# Substitutions in a minibinder against a DUF4440 domain-containing protein

Target sequence: MNRKIWILILIINSTFGFTQTENKNLNSQLEEMKNFFLTGDFENYANYTYPKIIEMMGGKSNMIKVTKQGMTKMKNNGFTFTDLNFKNPSEFLKKENELQCTLTQIIVMETPRGKIESEYTLIGISSDEGQNWTFIDTSGKDKETMLKHFPNLHNEIIIKPKKQKLIE

Starting binder sequence: MTYEEKGLKMLKEMFAEEVKEFKEATGLTDEELDESLEFGLGKLVVAFAPAIEYFEEEEERRGRR

Predicted complex (target, then binder):
């Protein structure tokens, strides 16, 4: 009987095996970033911010300070982030020395009038072949706008429309 | 106005003193400030805008005055 089918199955499984370690690093670092954000550890949260955004914010110290001040003021006014989740990771795109992917980010905020759920595309970028990841919030911006600010993004990257809903 | 623009407007109003201090510390122009806040505080901006728009629609639906 023909043995070629068994060889093809092994090759396919080996190919999928190469992406599993990179997915584990991505998923672990997303969870760490979520936990730092929700617990107010903005010094460590900033380690997951894409470096160009750190530069735009005038440096890490300035970003940490204004983020902490903003979160404190929001909490004092009854606005509290209660959840941050990620789903539907894309396949990895390679452009020059970067791996790039997208995820659907879901963020939940409690307000004085109820809970609001917001859904947006999050971009993940690694410059060390999937070992370490940093992130770009698209914040509802379209692909043309994102490429203007981040011309290193792969042309095939997919940015989904934002969604929102009241929950509870 | 887009949700991002509404969210940024609300952040700048709620955090006026903090935003002024941040702008002074960084030396950003007004345009650079908006870009920096939208990307650097992106989670705050995207979550905040939908909440405000929903509540504004609810108040308009309930009463004209």
């Amino acid at each position: 009987m023909n043995r070629k089918i068994w060889i093809l199955i092994l090759i396919i499984n080996s190919t999928f095996g190469f992406t599993q370690t990179e997915n584990k690093n991505l998923n672990s670092q997303l969870e760490e970033m979520k936990n730092f954000f929700l617990t107010g550890d903005f010094e460590n949260y900033a380690n997951y911010t894409y470096p160009k955004i750190i530069e735009m914010m005038g440096g890490k110290s300035n970003m940490i300070k204004v983020t902490k001040q903003g979160m404190t003021k929001m909490k004092n006014n009854g606005f509290t982030f209660t959840d941050l989740n990620f789903k539907n990771p894309s396949e990895f795109l390679k452009k020059e020395n970067e791996l790039q992917c997208t995820l659907t980010q879901i963020i939940v905020m409690e307000t004085p009038r109820g809970k609001i759920e917001s859904e947006y595309t999050l971009i993940g970028i690694s410059s060390d072949e999937g070992q370490n990841w940093t992130f770009i919030d698209t914040s509802g911006k379209d692909k043309e706008t994102m490429l203007k600010h981040f011309p290193n993004l792969h042309n095939e990257i997919i940015i989904k429309p934002k969604k929102q809903k009241l929950i509870e | 106005m887009t949700y991002e623009e509404k969210g940024l407007k609300m952040l700048k109003e709620m955090f006026a003193e903090e935003v002024k201090e941040f702008k002074e510390a960084t030396g950003l122009t007004d345009e650079e400030l908006d870009e920096s806040l939208e990307f650097g505080l992106g989670k705050l901006v995207v979550a905040f805008a939908p909440a405000i728009e929903y509540f504004e629609e609810e108040e308009e639906r309930r009463g004209r005055r």

All structures and outcomes here are computed predictions, unconfirmed by experiment.

## Lysine 43 to proline

Problem: Lys43, in binder helix 3, lies against the target's Met33, Phe37, Leu84 and Ile107, hydrogen-bonds to Tyr45 and Gln105, and forms a salt bridge with Asp137. What does proline do here?

Solution: Predicted binding is greatly reduced, and the starting design remains the baseline. The variant cannot be placed reliably on the target. Proline probably forfeits lysine's polar bonds and may also distort the helix.

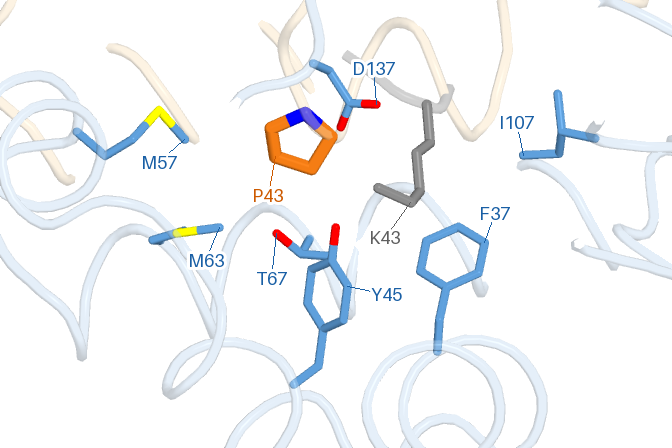
Lysine 43 (gray) to proline (orange), overlaid on the earlier pose, with target residues including Phe37, Tyr45 and Asp137 in blue. Here and below, any dashes link polar atoms that lie close in one sampled model; a bond that most other predictions lack is treated as absent in the text.

## Glutamate 38 to aspartate

Problem: Glu38, in binder helix 3, rests against the target's Lys141 and pairs with its charge. Does shortening it to aspartate matter?

Solution: Predicted binding is essentially unchanged, so the baseline stays. Aspartate keeps the salt bridge, which may make the lost packing unimportant.

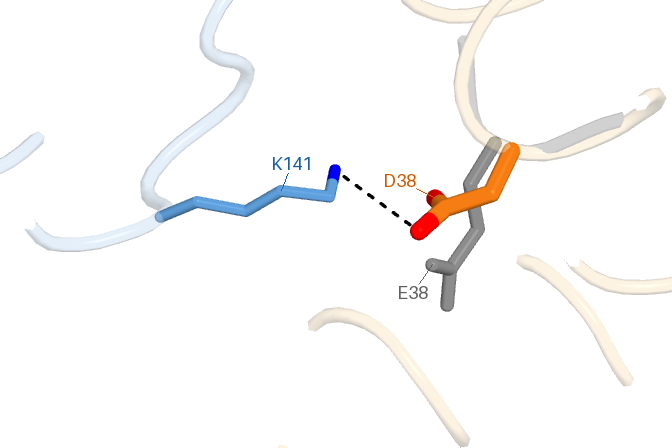
Glutamate 38 to aspartate, beside target Lys141.

## Phenylalanine 15 to methionine

Problem: Phe15, in a binder loop, touches the target's Gly70 and Lys73. How does methionine compare?

Solution: Predicted affinity is higher, and this variant becomes the baseline. Met15 keeps those contacts and adds target Gln69, perhaps because a flexible chain follows the target helix better than a rigid ring.

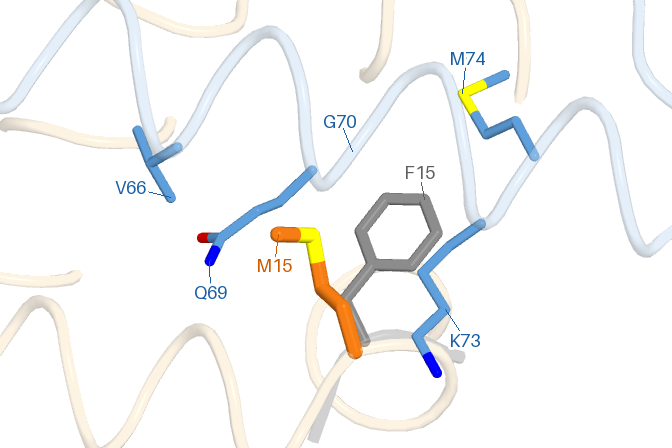
Phenylalanine 15 to methionine, near target Gln69, Gly70 and Lys73.

## Glutamate 18 to leucine, serine 36 to tyrosine

Problem: Glu18, in binder helix 2, contacts target Gln69 and forms a salt bridge with Lys73. Ser36, in helix 3, touches target Met56 and Met57 and hydrogen-bonds to the Met56 backbone. What follows from leucine and tyrosine, respectively?

Solution: Predicted affinity is much lower, and neither is kept. Leu18 meets target Gly70, Tyr36 touches only Met56, and binder Met15 loses target Gln69 and Gly70. The missing polar bonds may contribute, although binder Glu17 takes over the salt bridge.

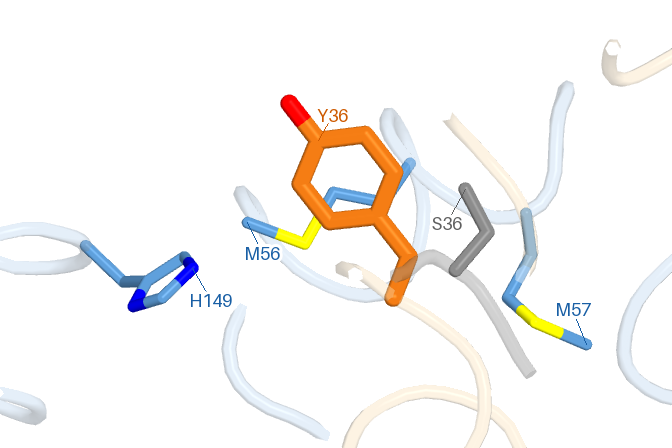
Serine 36 to tyrosine, with target Met56, Met57 and His149.

## Phenylalanine 39 to glutamate

Problem: Phe39, in binder helix 3, sits among the target's Ile53, Met56, Lys141, Met146, His149 and Phe150. How does glutamate fare?

Solution: Predicted binding is sharply reduced, so phenylalanine stays. Glu39 retains only target Met56, and several contacts elsewhere disappear. This largely hydrophobic pocket probably compensates poorly for stripping water from a carboxylate.

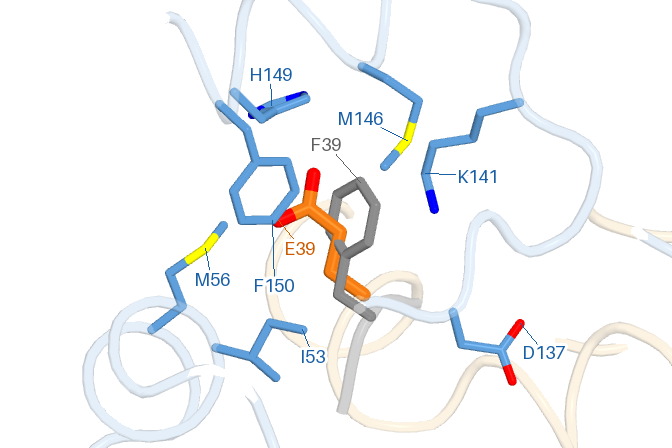
Phenylalanine 39 to glutamate, among target Ile53, Met56, Met146 and Phe150.

## Methionine 15 to leucine, lysine 43 to proline, leucine 44 to phenylalanine

Problem: Binder Met15 touches target Gln69, Gly70 and Lys73, while binder Lys43 reaches Asp137. Its neighbor Leu44 meets target Phe37, Gly70, Met71, Met74 and Phe81. What if they become leucine, proline and phenylalanine?

Solution: The variant has lower predicted affinity and is set aside. Leu15 and Phe44 keep the old partners, with Phe44 adding target Thr67. Pro43 touches target Phe37 and Asp137 without polar bonds, a likely cause, though the effects cannot be separated.

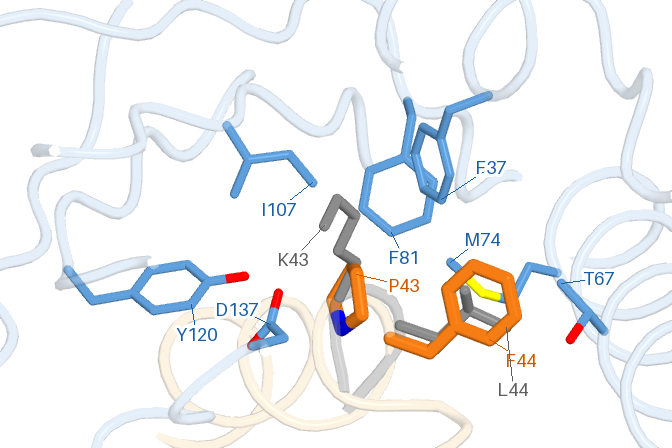
Lysine 43 to proline and leucine 44 to phenylalanine, with target Phe37, Phe81 and Asp137.

## Lysine 43 to valine, proline 50 to leucine, arginine 62 to tyrosine

Problem: Along binder helix 3, Lys43 fills the target's Asp137 pocket, Pro50 touches target Ile116 and Gln164, and Arg62 lies near the target's similarly charged Arg113. What do valine, leucine and tyrosine bring?

Solution: Predicted binding is reduced, and the baseline holds. Val43 touches only target Phe37 and Phe81, Leu50 meets Ser118, Lys162 and Gln164, and Tyr62 has no stable partner. Losing lysine's polar bonds plausibly outweighs any relief of repulsion.

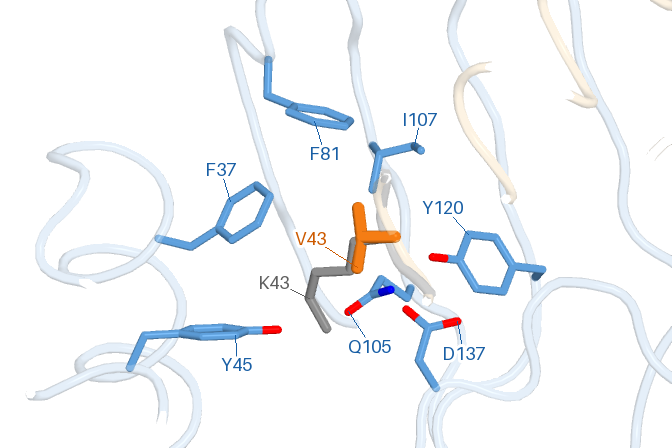
Lysine 43 to valine, with target Phe37, Phe81 and Asp137.

## Glutamate 4 to tyrosine

Problem: Glu4, in binder helix 1, grazes the target's Ser139 and Gly140. What is the effect of tyrosine?

Solution: Predicted affinity stays about level, and glutamate remains. Tyr4 lies against target Gly140 and Lys141, but this loop contact apparently adds little.

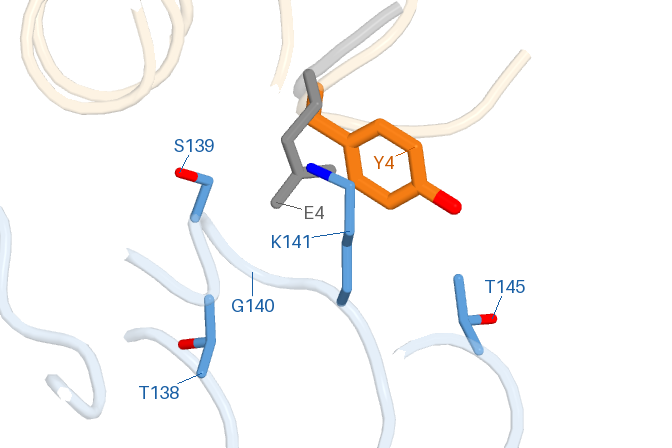
Glutamate 4 to tyrosine, beside target Ser139, Gly140 and Lys141.

## Methionine 14 to tyrosine, serine 36 to isoleucine, phenylalanine 55 to tyrosine

Problem: Met14, in binder helix 1, contacts target Lys73, Met74, Asn77 and Phe79. In helix 3, Ser36 bonds to the target's Met56 backbone and Phe55 touches its Arg113. How do tyrosine, isoleucine and tyrosine compare?

Solution: Together they lower predicted affinity and are dropped. Tyr14 loses target Lys73 and Met74, Ile36 keeps its packing but lacks the hydrogen bond, and Tyr55 still touches Arg113. Either loss could contribute.

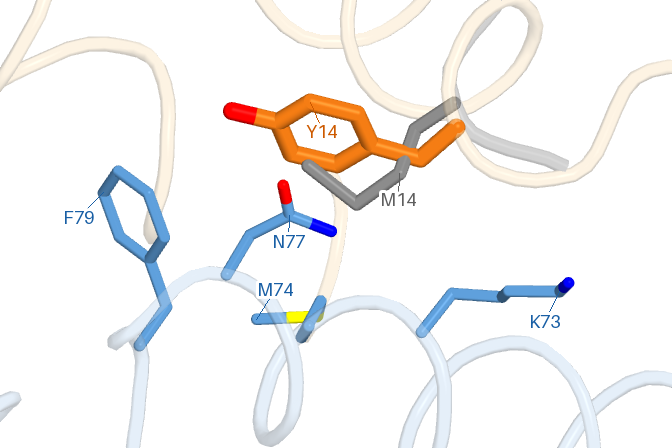
Methionine 14 to tyrosine, with target Lys73, Met74, Asn77 and Phe79.

## Leucine 37 to arginine, glycine 40 to tryptophan, lysine 43 to phenylalanine

Problem: In binder helix 3, Leu37 brushes target Met57, Gly40 skims target Ile53, Met57, Met63 and Thr67, and Lys43 pairs with Asp137. What happens with arginine, tryptophan and phenylalanine?

Solution: Predicted binding is severely reduced, and none is retained. No dependable pose emerges, so contacts cannot explain the result. Tryptophan may crowd the interface, and phenylalanine cannot supply lysine's charge.

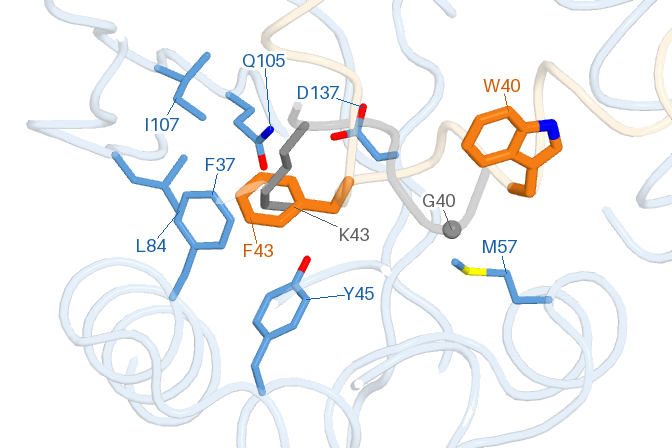
Lysine 43 to phenylalanine and glycine 40 to tryptophan, with target Phe37, Met57 and Asp137.

## Phenylalanine 55 to glutamate

Problem: Phe55, late in binder helix 3, leans on the target's Arg113. What does glutamate do there?

Solution: Predicted binding is about the same, leaving the baseline in place. Glu55 keeps the contact and adds a salt bridge, whose benefit may be offset by competition from water.

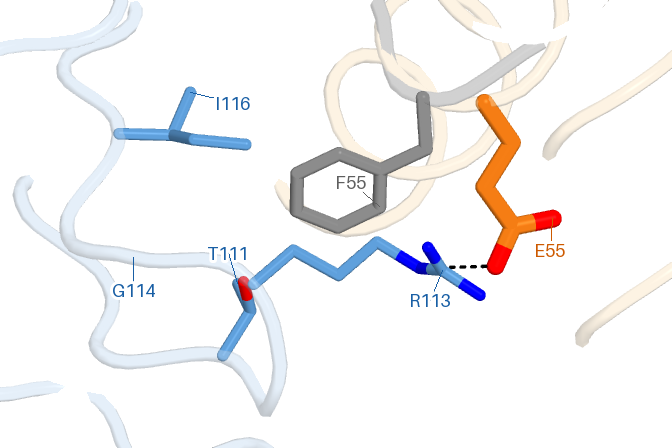
Phenylalanine 55 to glutamate, near target Arg113 and Ile116.

## Glutamate 35 to leucine

Problem: Glu35, in binder helix 3, lightly contacts the target's Met56 and His149. Does leucine make a difference?

Solution: Predicted affinity is effectively unchanged, and the substitution is not kept. Leu35 packs against both residues, but binder Leu41 loses target Val66 and binder Lys43 loses packing with Tyr45, possibly cancelling the gain.

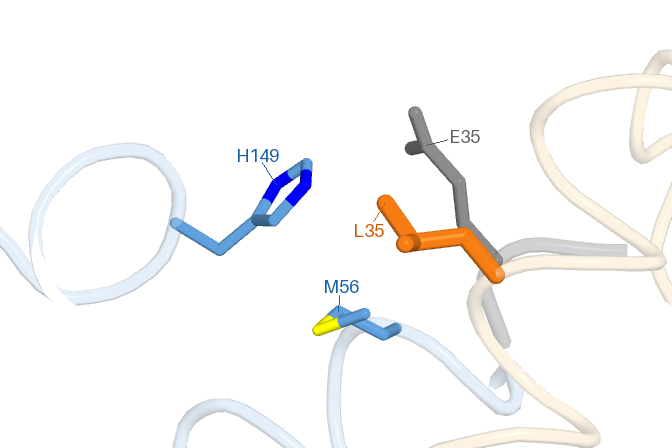
Glutamate 35 to leucine, beside target Met56 and His149.

## Phenylalanine 22 to leucine, glutamate 59 to aspartate

Problem: Phe22, in binder helix 2, covers target Met57, Asn62 and Val66. Glu59, in helix 3, has no consistent partner in the baseline. What comes of leucine and aspartate?

Solution: Predicted binding holds roughly steady, and the baseline stands. Leu22 covers the same patch and Asp59 forms a salt bridge with target Arg113. Losses elsewhere, including binder Met14 against target Phe79, may balance this.

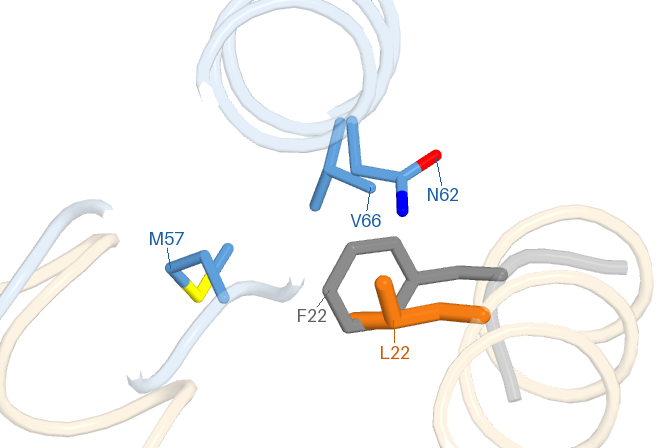
Phenylalanine 22 to leucine, with target Met57, Asn62 and Val66.

## Phenylalanine 48 to leucine, glutamate 59 to aspartate

Problem: In binder helix 3, Phe48 rests on target Met74 and Phe79, while Glu59 lacks a stable contact. How do leucine and aspartate fare here?

Solution: Predicted binding is improved, and both substitutions enter the baseline. Leu48 keeps the same partners and Asp59 pairs with target Arg113. Binder Met10, Glu38 and Tyr54 gain contacts with target Phe79, Ser139 and Ile116, respectively. The binder may settle more closely, but neither substitution is tested alone.

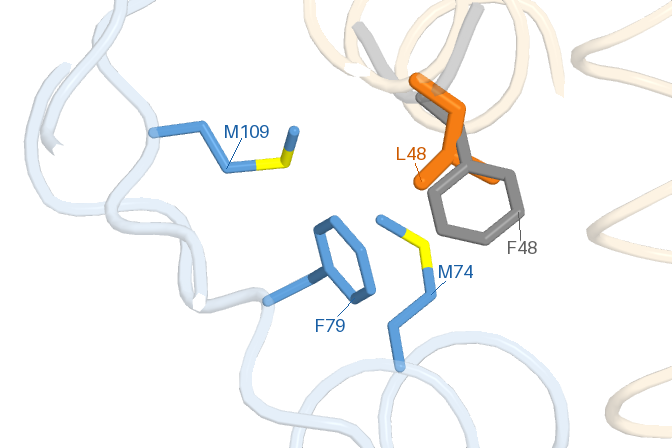
Phenylalanine 48 to leucine, with target Met74, Phe79 and Met109.

## Glutamate 38 to glutamine, valine 46 to glycine, proline 50 to serine

Problem: In binder helix 3, Glu38 pairs with target Lys141 and makes a backbone hydrogen bond to Ser139. Binder Val46 touches target Tyr120 and Ser139, with a backbone bond to Tyr120, and binder Pro50 meets Ile116 and Gln164. What do glutamine, glycine and serine do?

Solution: Predicted affinity is higher, and all are carried forward. Gln38 hydrogen-bonds to target Lys141 and Ser50 to target Ser118 and Gln164, while Gly46 makes only glancing contact. Binder Glu35 and Gly42 gain bonds to target His149 and Ser139, respectively. The new hydrogen bonds may outweigh valine's lost contacts, though the credit belongs to the set.

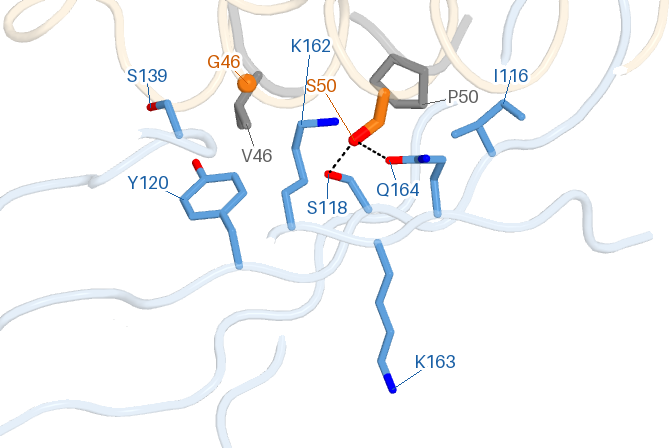
Proline 50 to serine and valine 46 to glycine, with target Ser118, Tyr120 and Gln164.

## Leucine 48 to tryptophan

Problem: Leu48, in binder helix 3, contacts the target's Met74 and Phe79. What does tryptophan change?

Solution: Predicted binding is practically unchanged, so leucine stays. Trp48 touches the same residues, suggesting that this patch accepts hydrophobic side chains of varied size.

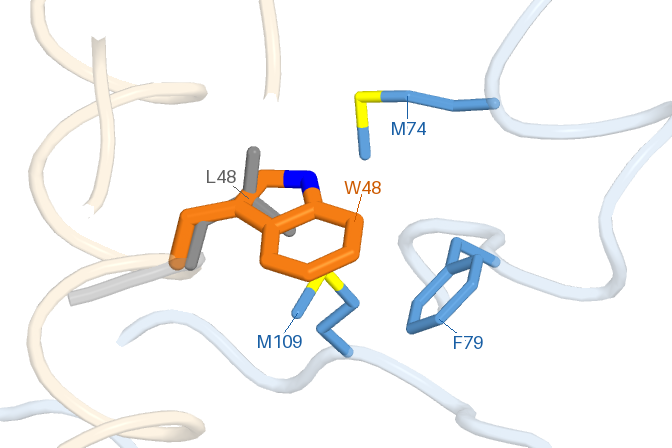
Leucine 48 to tryptophan, with target Met74, Phe79 and Met109.

## What the predictions favor

The best design combines phenylalanine 15 to methionine, glutamate 38 to glutamine, valine 46 to glycine, phenylalanine 48 to leucine, proline 50 to serine and glutamate 59 to aspartate. Its interface is confidently modelled, and its predicted binding is greatly improved over the start.

Final binder sequence: MTYEEKGLKMLKEMMAEEVKEFKEATGLTDEELDESLQFGLGKLVGALASAIEYFEEEDERRGRR

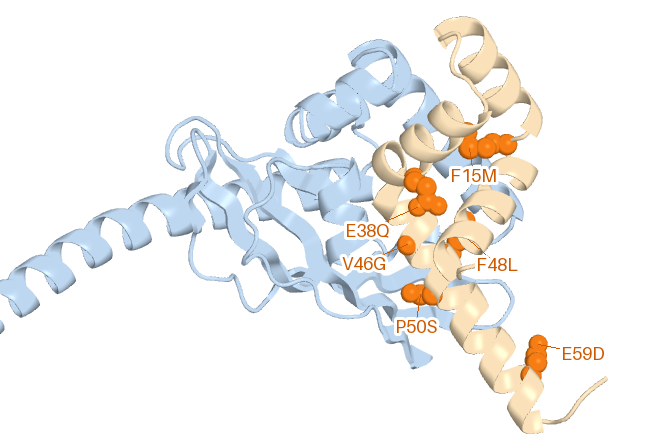
The final complex, with the target pale blue, the binder pale orange and side chains that differ from the start as orange spheres.

The predictions favor an interface built on binder helix 3, with lysine at 43 reaching target Gln105 and Asp137, and phenylalanine at 39 filling the pocket around target Ile53, Met146 and Phe150. Hydrophobic side chains at binder positions 14, 44 and 48 cover the target's Met74 region, and flexible methionine suits position 15 better than phenylalanine.

Around this core, the favored binder keeps Glu18 and Ser36 with their polar bonds. Gln38, Gly46 and Ser50 are favored as a group, as are Leu48 and Asp59. Extra contacts from substitutions at 4, 35 or 55 bring no clear predicted gain.

The predictions argue most clearly against proline at 43 and glutamate at 39. Valine or phenylalanine at 43 and bulkier residues at 14, 36 or 40 also look unfavorable, though that evidence comes only from combined substitutions.